Student: The target is Alr2696 protein from Nostocales: MEKKHIVICGSMSNYEEMLKYQNILIKNNIPCLVPENEGELIKHLSRDEFNEFKRKVSKRHFEEIINNNVFAILVVNPTKNYIPNYIGANTFAEIAIAFYKQRQIFLLYDIYEGFKDELIAWDIKPLQGNINSLIEQYNSCIYSKTK

The starting minibinder is: QSLEEQATDPENAEIIAKRAIEVIEFFFDKNQGKPKKALLRRARKYLEDNQFGEEEIQAVLALFQ

Predicted starting complex, target first:
Amino acid sequence: MEKKHIVICGSMSNYEEMLKYQNILIKNNIPCLVPENEGELIKHLSRDEFNEFKRKVSKRHFEEIINNNVFAILVVNPTKNYIPNYIGANTFAEIAIAFYKQRQIFLLYDIYEGFKDELIAWDIKPLQGNINSLIEQYNSCIYSKTK
Amino acid sequence: QSLEEQATDPENAEIIAKRAIEVIEFFFDKNQGKPKKALLRRARKYLEDNQFGEEEIQAVLALFQ
């Protein structure tokens, strides 16, 4: 069985940054996935077709987050519109699913004020820009001799 | 950047490929009656937007020829 992997989560407006951190993790021998970029194929769908597509893709995405081979999700939450650590509603839904299924949750940056009560209570792990902290935690888990 | 580089293990590469095939299948289903060459061109763009390498693109598109 292959190594456990990380699922990167965030807004498509941050896709370039998500790819940057995917590349960093891959160069450190940590498998990871980024969200699909669906834009080209969903152009011109009717409202009903888009709803059908979104329902199916959302369910599949949640299943990818809760897969038994997931070490953690990494939320890419840079400043958006002058709001630090911003987390939008779609990304928060992903965090909630990961929390419910007891997956580890890392924020690339820090706790977003808008959801601070939940993020603190749910043991969310802010990296404060330090991706090496995540890499160290992953390596510590993977190379544990008691597993 | 190739599919192999994106995933770094066979299980993730399979997940990425399966995701793409499902989306392209949905796309072809909703665009029946349009010229296949045009649909394949858009499917290629989608694969490029998702960081597939040329070899992986050709392999996936071959499923829809």

All structures and binding effects here are computed, not measured.

What happens on changing the binder's arginine 19 to leucine?

Tutor: This is predicted to destabilize the complex greatly. In helix 2, Arg19 hydrogen-bonds to the backbone of target Val34, lies against Glu36 and Arg60, and forms a salt bridge with Glu64. The leucine design has no reliable placement on the target, probably because leucine can supply neither polar link.

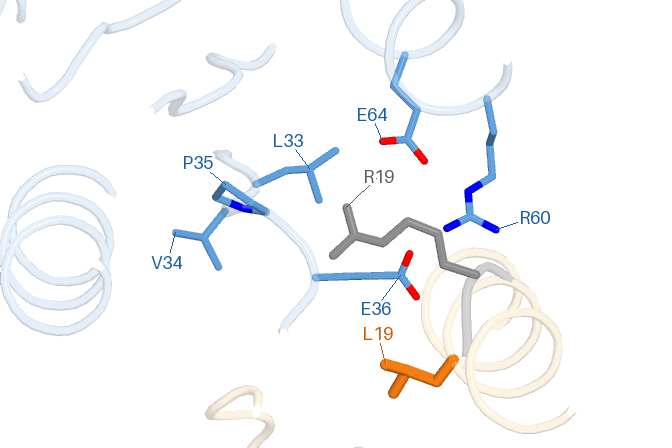
Arginine 19 to leucine is overlaid on the earlier pose, with the old side chain gray, the new one orange, and target residues including Val34 and Glu64 blue. Only one of the repeated predictions is pictured each time, with dashes for its possible hydrogen bonds; some don't hold up in repeat predictions, and the text doesn't count them.

Student: And asparagine 50 to histidine?

Tutor: Binding is predicted to be severely impaired. Asn50, in helix 3, touches target Asn37 and hydrogen-bonds to its backbone. Histidine's contacts are uncertain, but its larger ring may not fit that bond's geometry.

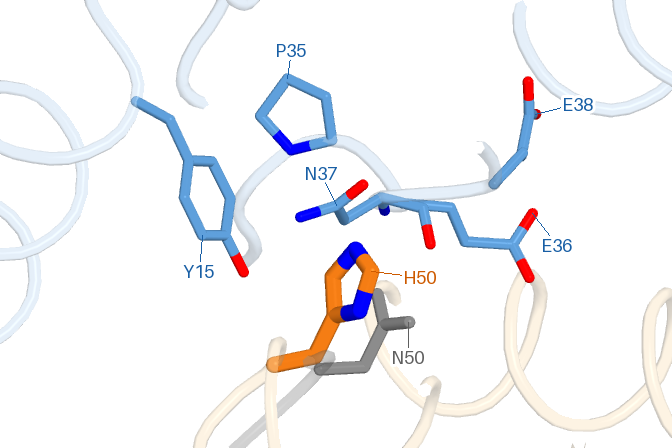
Asparagine 50 to histidine is overlaid on the earlier pose near target Asn37.

Student: What about valine 23 to phenylalanine?

Tutor: It is predicted to be harmless, without benefit, so valine stays. Val23, in helix 2, meets target Leu41 and Phe53, and the ring additionally reaches Glu38 and Ile42. Binder Phe26 gains target Lys56, while binder Tyr46 loses Glu38. Extra contact alone seems insufficient here.

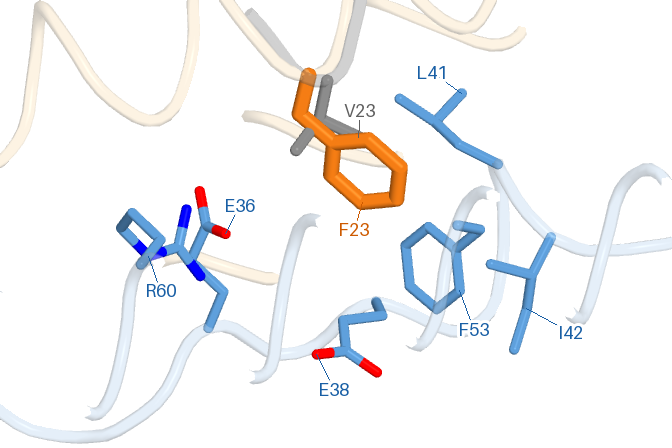
Valine 23 to phenylalanine appears with target Glu38, Leu41, Ile42 and Phe53.

Student: Suppose we combine glutamate 22 to glutamine, lysine 45 to histidine and tyrosine 46 to glutamate?

Tutor: Together they are predicted to be very harmful, leaving no dependable binding arrangement. Originally, binder Glu22 pairs with target Arg60, and binder Lys45 touches target Glu40. Binder Tyr46 hydrogen-bonds to target Glu36 and contacts Asn37, Glu38 and Leu41. That acidic stretch might repel a new glutamate, though no single substitution can be blamed.

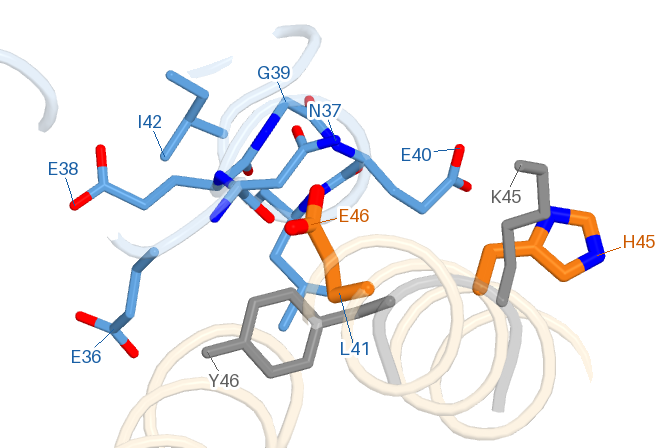
Tyrosine 46 to glutamate and lysine 45 to histidine are overlaid on the earlier pose near target Glu36, Glu38 and Glu40.

Student: How about glutamate 5 to lysine, glutamine 6 to glycine and asparagine 12 to glutamine?

Tutor: This set is predicted to destabilize the complex sharply. Beforehand, binder Glu5 grazes target Ile26, binder Gln6 makes a backbone hydrogen bond to target Gln22, and binder Asn12 rests on target His5 and Leu33. The new contacts are unresolved. Glycine may loosen helix 1, but the effects cannot be separated.

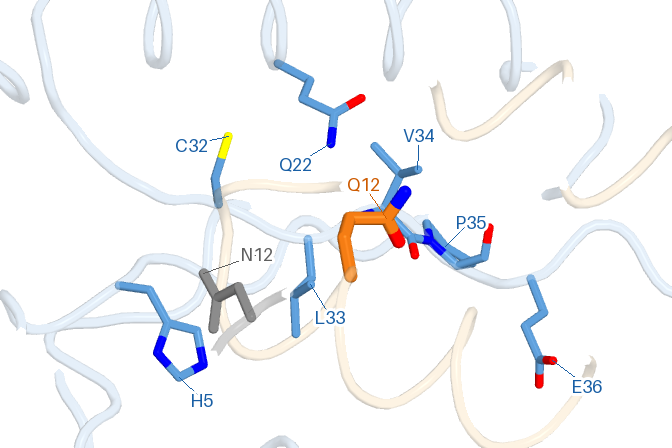
Asparagine 12 to glutamine is overlaid on the earlier pose near target His5 and Leu33.

Student: And aspartate 9 to serine?

Tutor: That is predicted to improve binding, and it gives the best design so far. In the loop after helix 1, Asp9 lies against target Pro31, whereas serine only brushes Pro31 and Glu2. No new bond explains the gain, though removing a negative charge near Glu2 may ease repulsion.

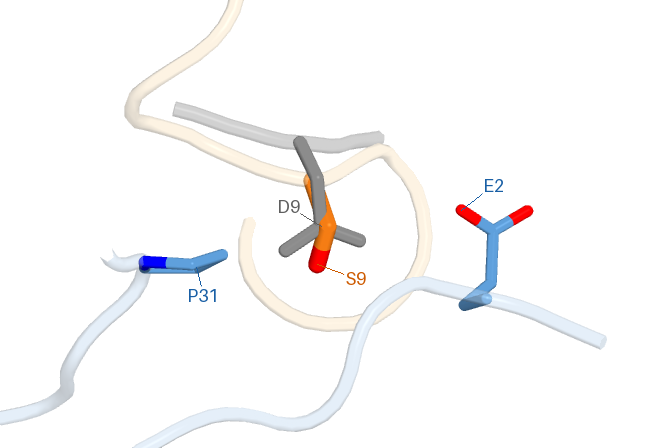
Aspartate 9 to serine appears with target Glu2 and Pro31.

Student: Keeping Ser9, what about alanine 7 to methionine, phenylalanine 26 to threonine and phenylalanine 27 to leucine?

Tutor: These are predicted to impair binding heavily, and the binder's placement becomes uncertain. Binder Ala7 normally touches target Ile26. In helix 2, Phe26 covers target Leu45, Glu52 and Phe53, while its neighbor Phe27 meets target Leu41. Smaller side chains plausibly cover this largely nonpolar patch poorly, although methionine could also contribute.

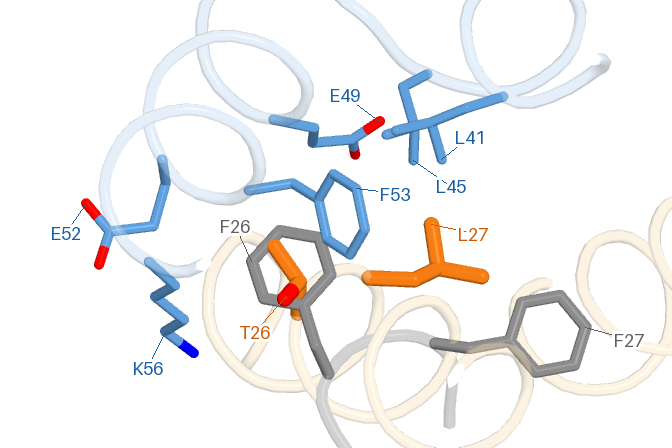
Phenylalanine 26 to threonine and phenylalanine 27 to leucine appear with target Leu41, Leu45 and Phe53.

Student: What does lysine 30 to asparagine do?

Tutor: It is predicted to be highly harmful. From helix 2, Lys30 reaches target Glu49 and forms a salt bridge with Glu52. No trustworthy arrangement emerges with asparagine, which presumably lacks the length and charge these glutamates favor.

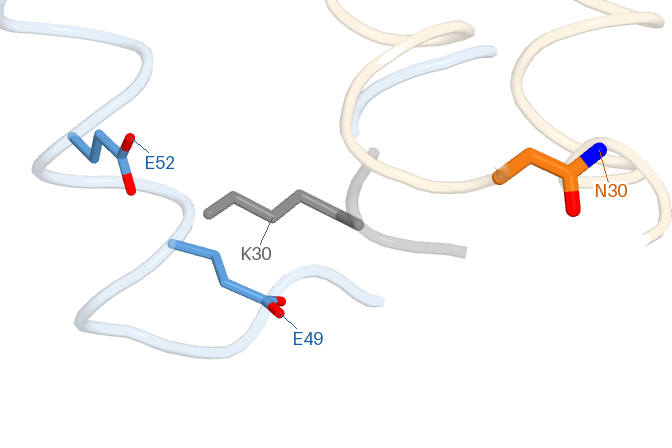
Lysine 30 to asparagine is overlaid on the earlier pose near target Glu49 and Glu52.

Student: And aspartate 49 to lysine?

Tutor: The complex is predicted to be strongly destabilized. Asp49, in helix 3, makes a backbone hydrogen bond to target Tyr15, and lysine's contacts cannot be assigned. A backbone bond does not readily explain such sensitivity to the side chain.

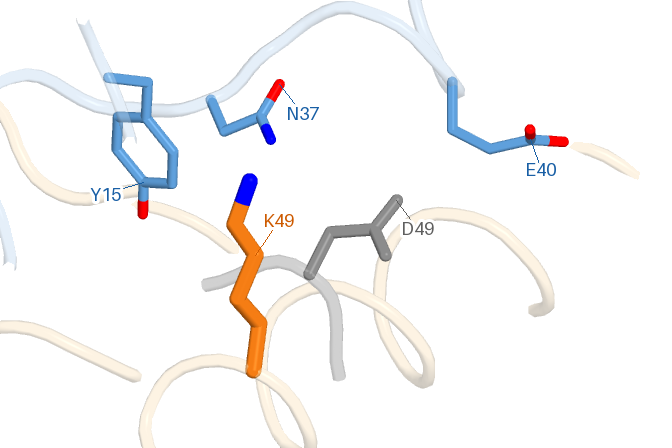
Aspartate 49 to lysine is overlaid on the earlier pose near target Tyr15 and Glu40.

Student: How does arginine 42 to lysine fare?

Tutor: Predicted binding is essentially unchanged, so arginine stays. From helix 3, Arg42 holds target Glu40 through a salt bridge and a hydrogen bond to its backbone. Lysine merely skims target Leu41, and binder Ala7, Val23 and Lys45 also lose contacts. Perhaps retaining positive charge suffices.

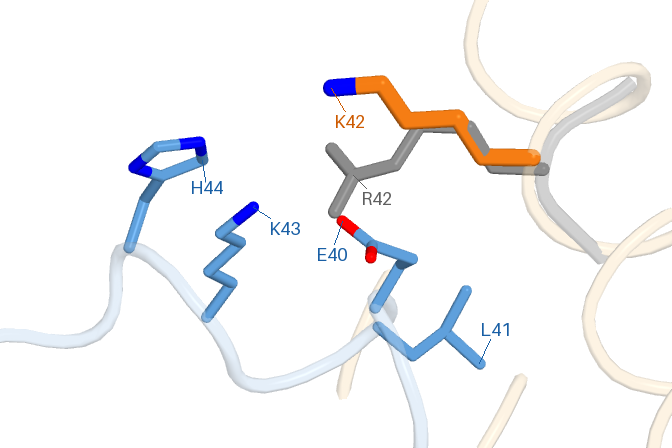
Arginine 42 to lysine appears with target Glu40 and Leu41.

Student: What about valine 23 to asparagine?

Tutor: This is predicted to stabilize the complex, so Asn23 joins Ser9 in the best design so far. It gives up target Leu41, keeps Phe53, and hydrogen-bonds to Glu36 and Arg60. An amide both donates and accepts hydrogen bonds, which may suit these charged partners better than valine or phenylalanine does. Elsewhere, binder Gln6 and Thr8 gain contacts, binder Arg19 no longer crowds the like charge of target Arg60, and binder Tyr46 loses its bond to Glu36.

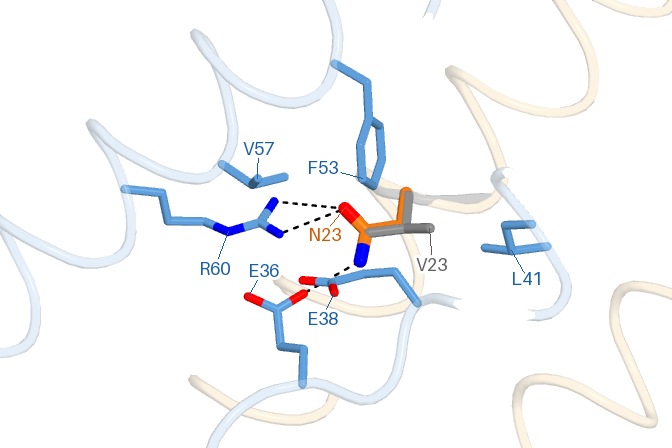
Valine 23 to asparagine appears with target Glu36, Phe53 and Arg60.

Student: And asparagine 12 to leucine?

Tutor: The substitution is predicted to be harmless, but it is not kept. This helix 2 position retains target His5 and trades Leu33 for Pro31 and Cys32. Binder Arg19 picks up Leu33, while binder Gln6 loses its hydrogen bond. The exchanges may simply cancel.

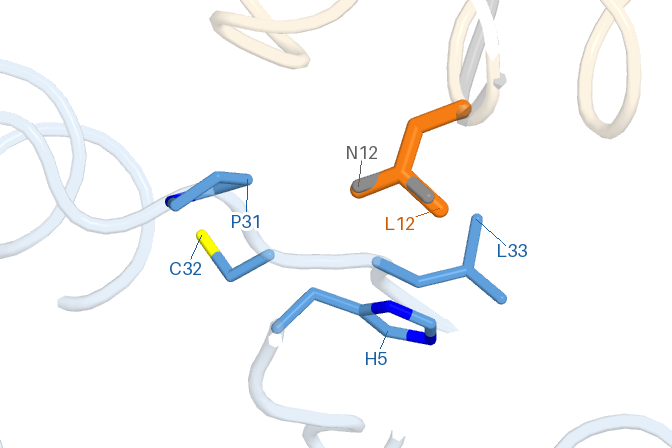
Asparagine 12 to leucine appears with target His5, Pro31, Cys32 and Leu33.

Student: Suppose we combine asparagine 23 to isoleucine, aspartate 49 to leucine and glutamine 51 to tyrosine?

Tutor: Binding is predicted to be greatly impaired, with no convincing placement. Isoleucine cannot reproduce Asn23's hydrogen bonds, but nonpolar valine and phenylalanine are tolerated there. Replacing Asp49, beside target Tyr15, or the loop residue Gln51, against target Leu19, may therefore matter too.

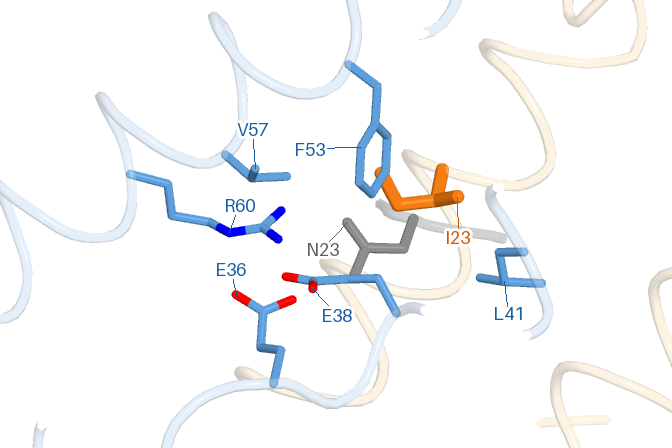
Asparagine 23 to isoleucine is overlaid on the earlier pose near target Glu36 and Arg60.

Student: What does glutamate 5 to glutamine do?

Tutor: It is predicted to be neutral, and glutamate remains. Either side chain only grazes target Ile26 from helix 1, suggesting this charge matters little. Binder Tyr46 loses contact with target Asn37 at no apparent cost.

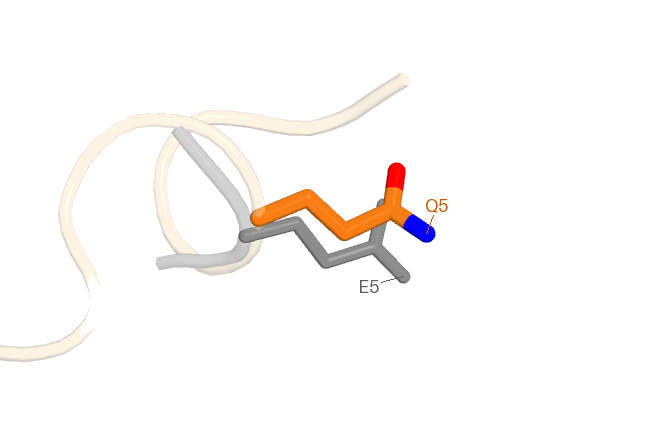
Glutamate 5 to glutamine appears with no target residue close enough to draw.

Student: And glutamine 6 to lysine?

Tutor: This is predicted to be harmless, leaving the best design so far unchanged. Gln6's backbone hydrogen bond to target Gln22 gives way to glancing contact with Gln22 and Ile26, so that bond seems dispensable.

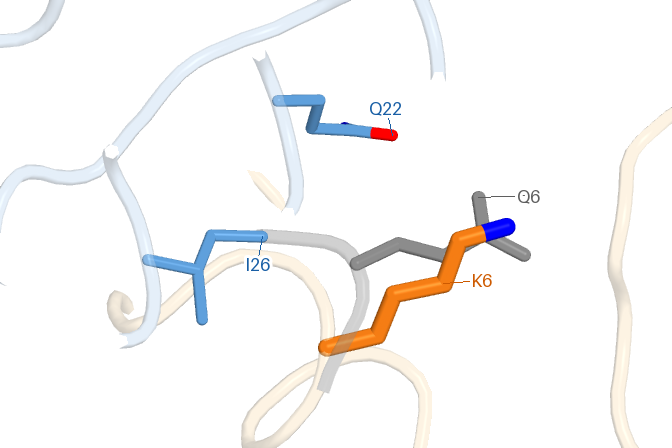
Glutamine 6 to lysine appears with target Gln22 and Ile26.

Student: How about glutamine 6 to lysine with threonine 8 to glycine and lysine 37 to glutamate?

Tutor: The combination is predicted to be helpful, and all three are kept. Lys6 retains the backbone bond to target Gln22. In the loop, Gly8 only brushes target Ile26 and Pro31, where threonine rests against both. Binder Ala7 gains a backbone-to-backbone hydrogen bond with target Cys32, while binder Glu11 loses its bond to target Asn69. Position 37, in helix 3, has no lasting target contact either way. Glycine's flexibility might permit the new bond, but its role is not isolated.

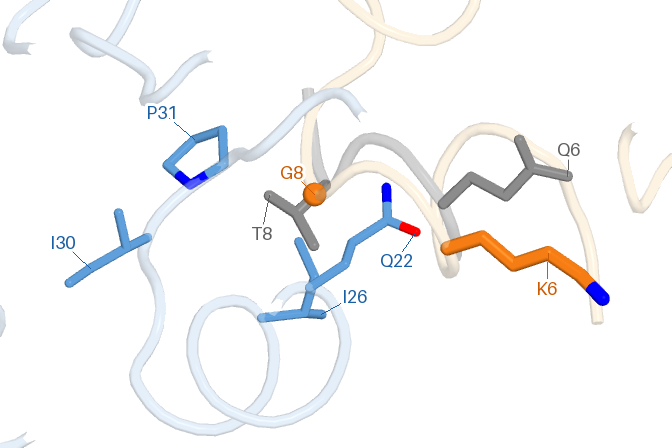
Glutamine 6 to lysine and threonine 8 to glycine appear with target Gln22, Ile26 and Pro31.

Student: Which design is best overall?

Tutor: The one carrying Lys6, Gly8, Ser9, Asn23 and Glu37 is predicted to bind far better than the start, with a confidently modelled interface: QSLEEKAGSPENAEIIAKRAIENIEFFFDKNQGKPKEALLRRARKYLEDNQFGEEEIQAVLALFQ

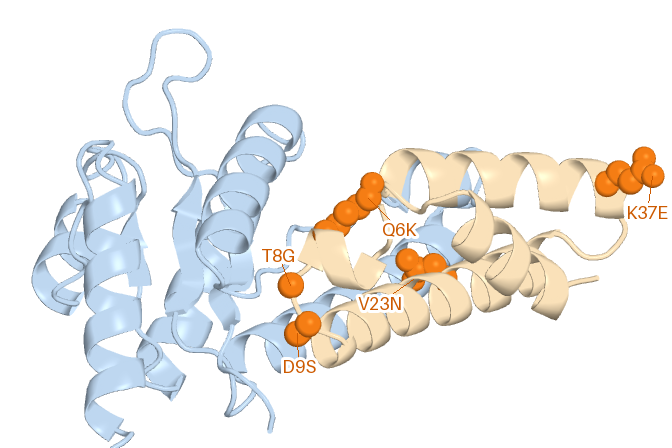
The whole final complex shows the target in pale blue and the binder in pale orange, with side chains that differ from the start as orange spheres.

Student: What does this target want from a binder?

Tutor: The predictions favor long, positive side chains at binder positions 19 and 30, facing target Glu64 and Glu52. They favor small amides at 23, bridging target Glu36 and Arg60, and at 50, against the backbone of target Asn37. Serine is preferred to aspartate at 9. Aromatic rings at binder positions 26, 27 and 46, around target Leu41 and Phe53, look valuable, as does the Lys6, Gly8 and Glu37 set, though that evidence comes from combined substitutions. Binder positions 5, 12 and 42 allow some variation. The predictions argue against leucine at 19, asparagine at 30, histidine at 50 and lysine at 49, so even this acidic surface does not welcome positive charge everywhere.